Designing a minibinder against an LprI-like protein

The target is a bacterial lysozyme inhibitor LprI-like N-terminal domain-containing protein.

Target sequence: MNKPLATALLATSSLLLADGALAADACGTPRNAFDSVYCRSGEFSQADRELNQQFGTLRKHLNDGQKTLLKKSQIAWIKERDAACSESKDNGYFVNLDCATEKTRQRLDFLRERERECLSTGCVDAKL

Starting binder: EDEDEDEVLLRITFSPDSPVYINNKDDPDLSWLIVRHLHKILEEYKGKDIEEIEFTKKERKELIKKIKK

Here is the predicted structure of the unmutated complex.
Amino acid sequence: MNKPLATALLATSSLLLADGALAADACGTPRNAFDSVYCRSGEFSQADRELNQQFGTLRKHLNDGQKTLLKKSQIAWIKERDAACSESKDNGYFVNLDCATEKTRQRLDFLRERERECLSTGCVDAKL
Amino acid sequence: EDEDEDEVLLRITFSPDSPVYINNKDDPDLSWLIVRHLHKILEEYKGKDIEEIEFTKKERKELIKKIKK
């Protein structure tokens, strides 16, 4: 008969565990550098998949000219992300996976907004 | 042809502060392809306490074929 009270207490515990983890980041405190990169590369991989899916979905609303505009802006955005999230040194690159993930999520939101416009007031070439 | 297939051309080094260092001699465009597939590449090393992974010229070619499929 104490289900409502127990549920309220569990919700508080859930806040401590789930929301705290989200505030710290999804990868928490990894044991070593490999585990950190492995987890963070998973976050980036997920964001990249979601972006590619959204890119494909947005294209369905576009004519051929608009598809060309979107492709060009996407290529330009990729170059900007790569430059912002990496640093050339010696014969290699330091790559910040958190930077890449955040930039990719921001672009995903941008493309989602473009789709919402296409479905409502219409696609705007200048914004692609 | 008598190319050095055992030459290390790709080195992935891990840092605790989140950055990963990718040394990818002679093909800088490949670095971000590797980054996009890094999670899958690292999966077979899961559970190992390693600081870097090296790929010879031959191994890098095989890796590229696998991730482009």
């Amino acid at each position: 008969m104490n289900k409502p009270l127990a549920t309220a207490l569990l919700a508080t515990s859930s806040l401590l565990l789930a929301d705290g983890a989200l505030a710290a980041d999804a990868c928490g405190t990894p044991r070593n550098a490999f585990d950190s990169v492995y987890c963070r590369s998973g976050e980036f991989s997920q964001a990249d998949r979601e972006l590619n899916q959204q890119f494909g979905t947005l294209r369905k609303h576009l004519n051929d000219g608009q598809k060309t505009l979107l492709k060009k802006s996407q290529i330009a955005w990729i170059k900007e992300r790569d430059a912002a999230c990496s640093e050339s040194k010696d014969n290699g690159y330091f790559v910040n996976l958190d930077c890449a993930t955040e930039k990719t999520r921001q672009r995903l939101d941008f493309l989602r907004e473009r789709e919402r416009e296409c479905l409502s007031t219409g696609c705007v070439d200048a914004k692609l | 042809e008598d190319e050095d297939e055992d030459e290390v051309l790709l080195r992935i080094t891990f840092s605790p502060d989140s950055p990963v260092y990718i040394n990818n001699k002679d093909d800088p465009d490949l670095s971000w392809l590797i980054v996009r597939h890094l999670h899958k590449i690292l999966e077979e090393y899961k559970g190992k306490d390693i600081e870097e992974i090296e790929f010879t010229k031959k191994e890098r070619k095989e890796l590229i074929k696998k991730i482009k499929k």

Every structure and binding outcome here is a computed prediction, not a measurement.

1. Given K25T and R36H, the binder is expected to bind about as well as the starting design, which remains the baseline. Binder loop position 25 only grazes target N91 with either side chain. On the binder's first helix, H36 keeps the arginine's contact with target F44 and adds a hydrogen bond to target R81, but binder W32 slips off F44, perhaps cancelling the gain.

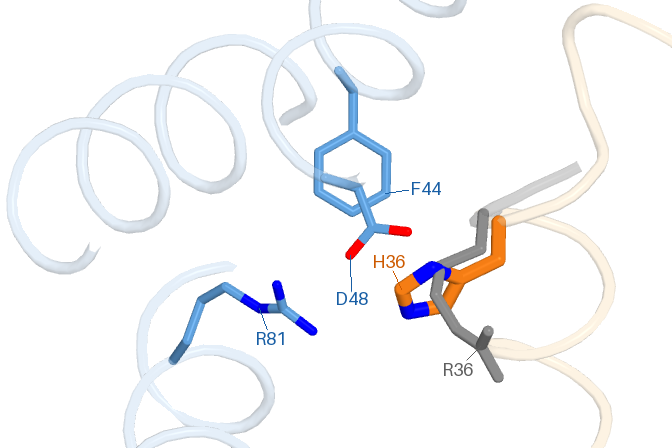
R36H is shown with target F44, D48 and R81, with the old side chain gray, the new one orange and target residues blue. The close-ups each come from a single predicted structure, whose polar contacts are dashed; the discussion ignores those that don't recur across predictions.

2. For E43R with I50V, the predicted binding is essentially unchanged from the baseline. Binder helix position 43 only brushes target Y38, so reversing its charge probably matters little. In the loop beyond, valine still covers target F34 despite having one carbon fewer than isoleucine. Neither mutation is kept.

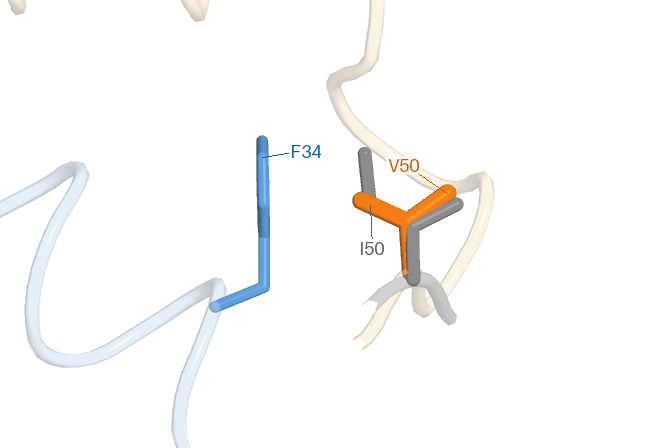
I50V is shown beside target F34.

3. The variant with F14I and Y21W is predicted to lower affinity and is dropped. In the binder's first strand, isoleucine meets target A33, F34 and V37, as phenylalanine did. In the second, tryptophan still lies against target G92, Y93 and F94 but loses the tyrosine's hydrogen bonds to the backbone of target K89 and G92. Either that loss or the branched shape of isoleucine could be responsible.

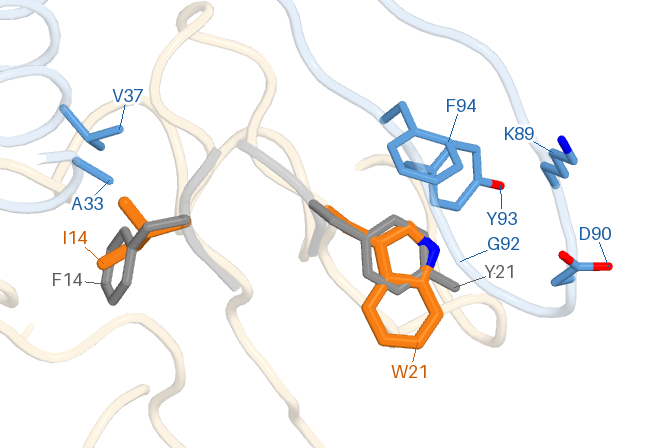
Y21W and F14I are shown with target residues including A33, V37, K89, G92 and F94.

4. With P19D and V35L, the binder is predicted to bind no differently, so the baseline stands. Aspartate in the binder's second strand hydrogen-bonds to target N96, where proline only skimmed target V95. Leucine in the helix takes over the valine's contacts with target F44 and V95. Binder S18 gains hydrogen bonds while binder V20 and W32 lose some packing, possibly an even trade.

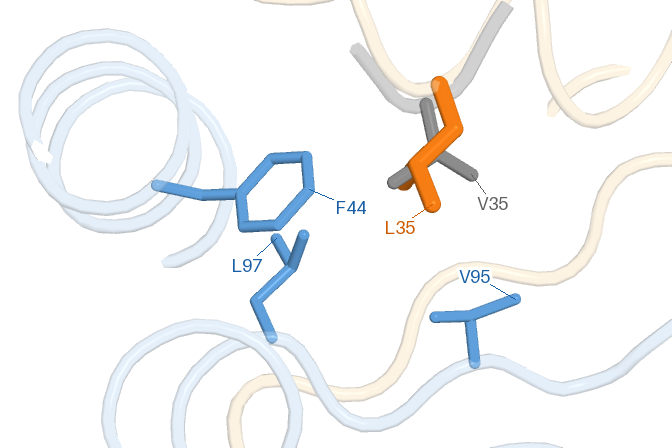
V35L is shown with target F44, V95 and L97.

5. For F14L, P16K and P19I together, predicted binding improves, and this variant becomes the baseline. Binder L14 retains the hydrophobic patch of target A33, F34 and V37. In the loop, K16 keeps the contact with target A33, adds N32, and forms a backbone hydrogen bond to S36. Binder I19 rests on target F94 and N96, and neighbouring binder S18 pairs backbone to backbone with target L97. Removing two prolines may help this segment settle along the target's strand, though no single mutation can be credited.

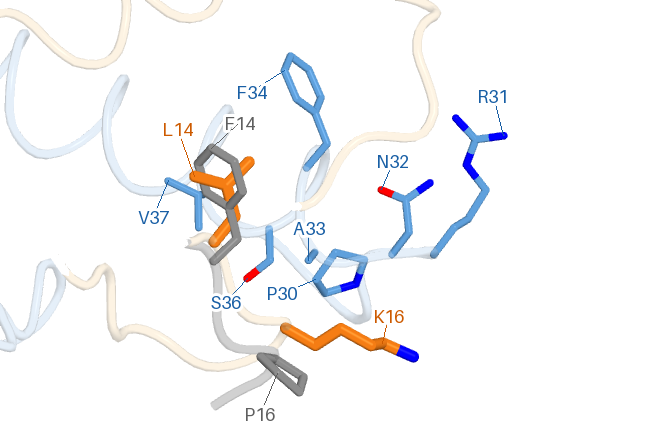
F14L and P16K are shown with target residues including N32, A33, F34, S36 and V37.

6. The variant with L14E, L42K and I50V is predicted to lower affinity sharply and is discarded. Binder E14 has no stable contact with the target. On the helix, L42 lay against target F34, V37 and Y38, whereas lysine hardly reaches F34, and binder V50 also draws away from that ring. Since I50V was tolerated earlier, the likelier cause is placing two charges against a hydrophobic surface.

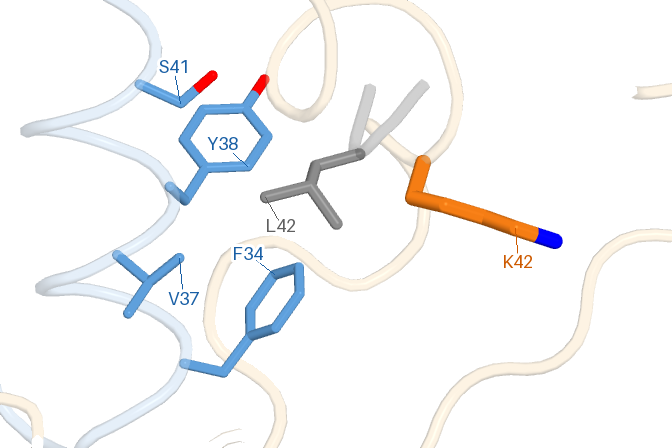
L42K is shown with target F34, V37, Y38 and S41.

7. If the binder takes K16L and V20I, it is expected to bind much as before, and neither is retained. Binder L16 loses target A33 but keeps N32 and the backbone hydrogen bond to S36, which appears not to need lysine. Binder I20 preserves strand pairing with target V95 and exchanges packing against target L97 for V37 and V95.

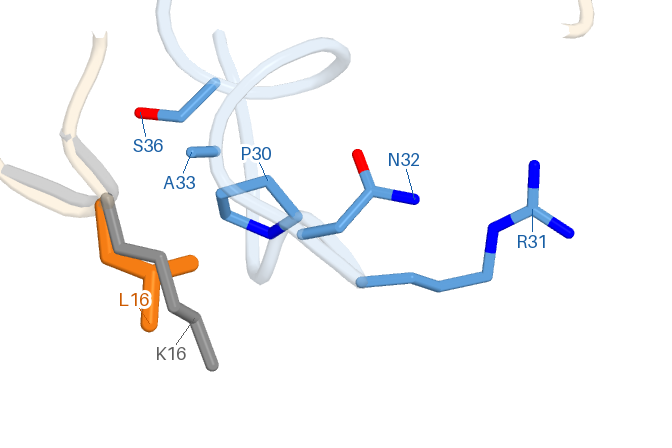
K16L is shown with target P30, R31, N32, A33 and S36.

8. For S15Y with K16S, the prediction is little change, so the baseline stays. Tyrosine in the binder's first strand reaches target F94, where serine made only glancing contacts with A33, S36 and V37. Binder S16 gives up target N32 and A33 while keeping the backbone bond to S36. The packing gained may offset the packing lost.

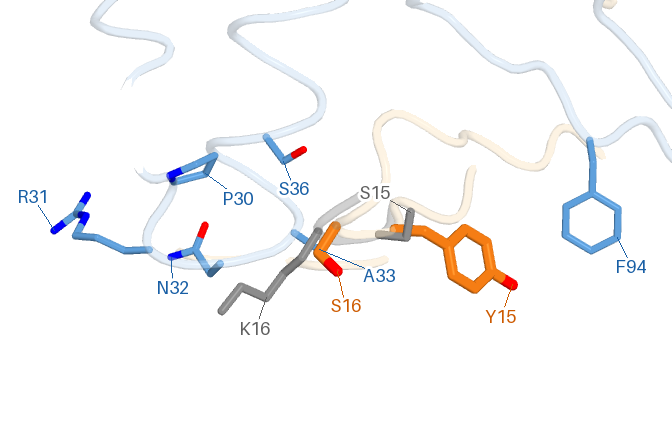
K16S and S15Y are shown with target residues including N32, A33, S36 and F94.

9. The variant with N23M, L42R and I50L is expected to have much lower affinity and is rejected. Binder loop residue 23 trades a hydrogen bond to the backbone of target D90 for contact with N91. Binder R42 keeps target Y38 but loses F34 and V37, and binder L50 only skims target A33 and F34. As in variant 6, a charge at position 42 accompanies poorer coverage of target F34, a plausible common cause.

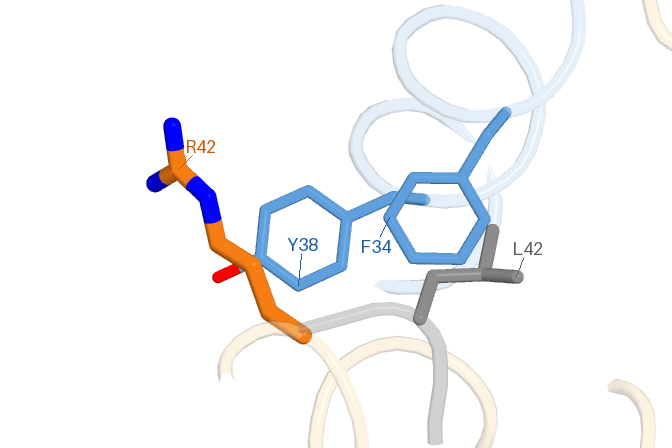
L42R is shown with target F34 and Y38, with the old binder laid onto the new pose.

10. Given Y21M, E43D and E51W, the binder is predicted to bind about equally well, and none is carried forward. Methionine stays against target G92 and F94 but loses Y93 and the tyrosine's hydrogen bonds to the K89 and D90 backbone, suggesting those bonds are dispensable here. Binder D43 still hydrogen-bonds to target Y38, while loop residue W51 makes less contact with target A33 than glutamate did. Binder W32 picks up target Y93, which may compensate.

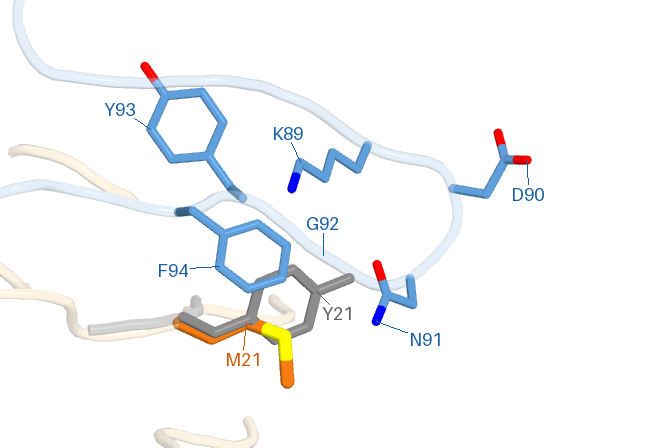
Y21M is shown with target K89 through F94.

11. For D17R, V35A and K46D, predicted binding is weaker than the baseline's, and the variant is dropped. Binder loop position 17 keeps its backbone hydrogen bond to target S36. Alanine at 35, however, scarcely reaches target F44 and V95, which valine covered. Binder loop residue D46 keeps target Y38, loses F34 and sits near the negative target D35. Lost packing and charge repulsion could both contribute.

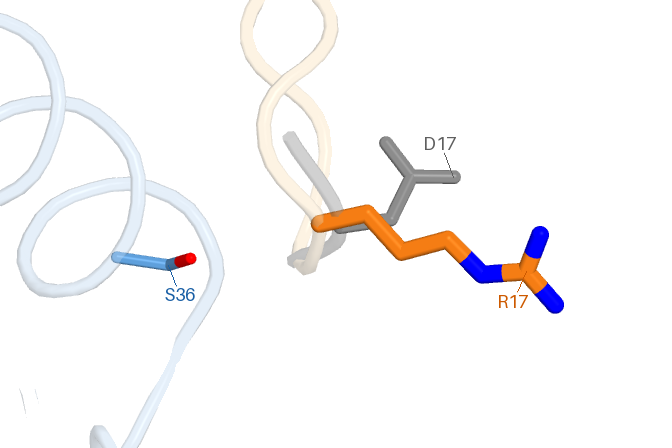
D17R is shown beside target S36.

12. The variant with Y21S, L38Y and H39V is predicted to lose a great deal of affinity and is set aside. Of the old tyrosine's partners, binder S21 retains only target F94. The new tyrosine on the binder's helix meets target V37 and S41, as leucine did. Binder V39 still touches target Y38 and S41, but its side chain cannot replace the histidine's hydrogen bonds to the backbone of target Y38 and G42. The losses at 21 and 39 are the likeliest causes, though they cannot be separated.

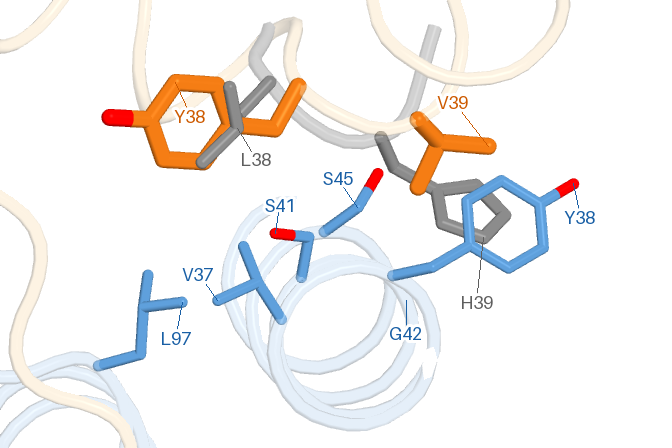
H39V and L38Y are shown with target residues including V37, Y38, S41 and G42.

13. With S15R, D17V and I19E, the binder is predicted to bind worse, so the baseline holds. Binder R15 remains peripheral, and V17 keeps the backbone bond to target S36 while adding one to R40. Binder E19 retains target F94 but loses N96, and binder K16, V20 and L38 each lose packing. Glutamate may fit this strand position less well than isoleucine, but charge alone is a doubtful explanation, since variant 4 tolerated aspartate there.

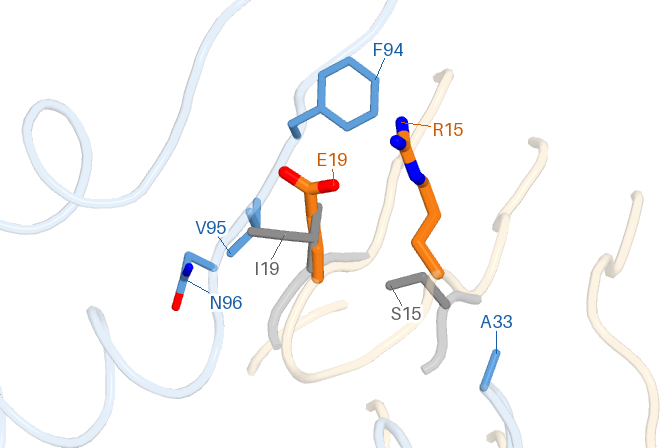
I19E and S15R are shown with target A33, F94, V95 and N96.

14. For Y21I with L42Y, predicted binding is far weaker than the baseline's, and both are discarded. Binder I21 keeps target G92 and F94 while losing Y93 and the hydrogen bonds, much like the tolerated methionine. Binder Y42 meets target F34, V37 and Y38, just as leucine did. These contacts do not explain so large a drop. Binder K16 does lose target N32, A33 and S36, so the bulkier ring may be displacing that part of the binder.

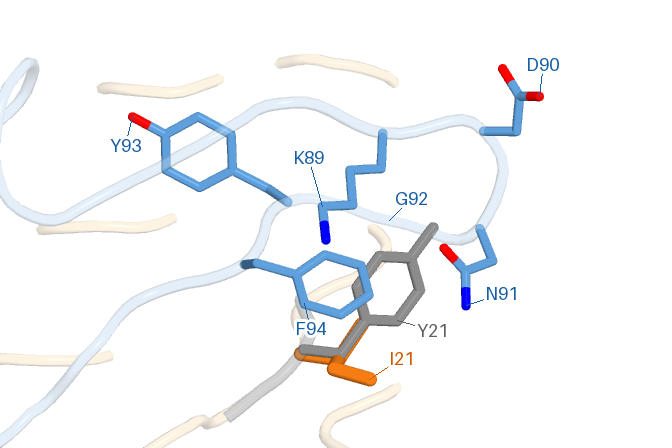
Y21I is shown with target K89 through F94.

15. The variant with S18N and Y21R is predicted to raise affinity and becomes the baseline. In the binder's second strand, N18 keeps the backbone pairing with target L97, replaces the serine's hydrogen bond to N96 with bonds to S36 and D98, and leans on R40. Binder R21 keeps target F94, gives up the tyrosine's other contacts and hydrogen-bonds to the backbone of target N91. Binder K25 now engages target S88, D90 and G92. Asparagine bridging two parts of the target is an attractive explanation, but either mutation may contribute.

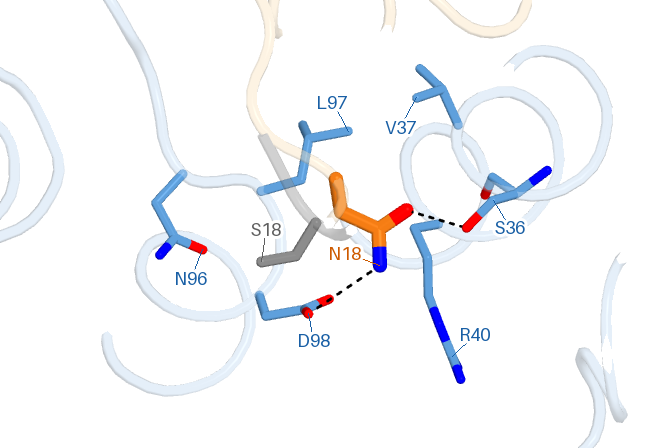
S18N is shown with target S36, V37, R40, N96, L97 and D98.

16. If the binder is given S31N and V35I, it is expected to bind no differently, and neither is adopted. On the binder's helix, N31 sits against target Y93 as serine did, and I35 covers target F44 and V95 as valine did. As with leucine earlier, extra bulk at 35 seems to be accommodated without benefit.

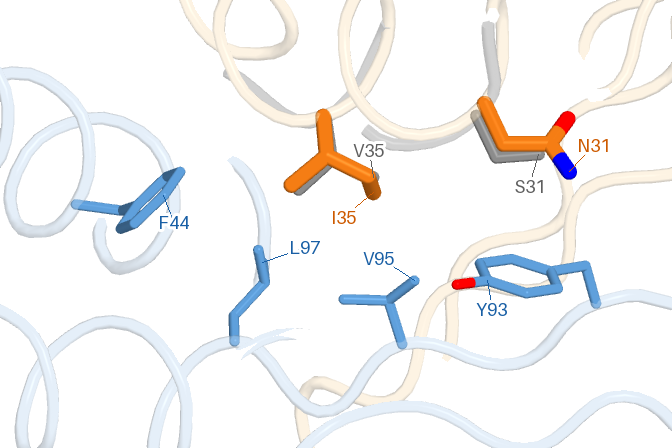
V35I and S31N are shown with target F44, Y93, V95 and L97.

The best design is variant 15, which carries F14L, P16K, S18N, P19I and Y21R. It is predicted to bind far better than the start, and its interface is modelled with confidence.

Final binder: EDEDEDEVLLRITLSKDNIVRINNKDDPDLSWLIVRHLHKILEEYKGKDIEEIEFTKKERKELIKKIKK

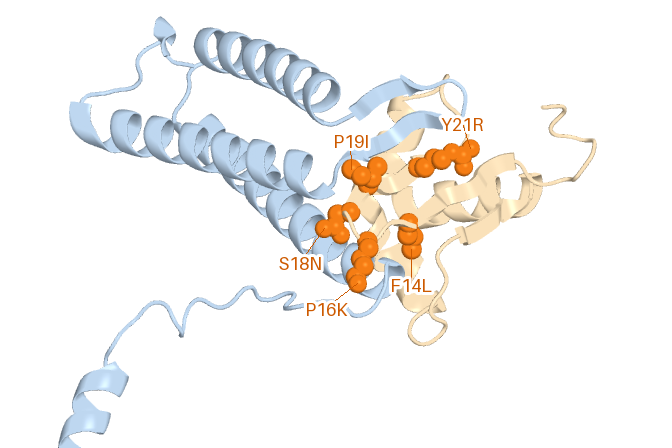
The final complex is shown with the target pale blue, the binder pale orange and the side chains that differ from the start as orange spheres.

The predictions favor a binder that covers target F34, V37 and Y38 with hydrophobic side chains: leucine at binder positions 14 and 42, and isoleucine or valine at 50. Every variant that puts lysine, arginine or tyrosine at 42 fares far worse, although each carries other mutations. Along the same helix, the models favor histidine at 39 for hydrogen bonds to the target backbone, and valine, leucine or isoleucine at 35 against target F44 and V95. Binder W32 packs broadly nearby but is never varied.

They also favor a binder strand whose backbone at 18, 20 and 22 pairs with target L97, V95 and Y93. The best version has no proline at 16 or 19, asparagine at 18 reaching target S36 and D98, and isoleucine at 19 over target F94. Binder position 21 accepts arginine, tyrosine or methionine, while tryptophan, serine and isoleucine appear only in variants predicted to bind less well. Binder positions 16 and 43 tolerate varied chemistry. The predictions argue against charges facing the target's F34 patch, against shrinking binder residues 35 or 39, and against an acidic side chain beside target D35.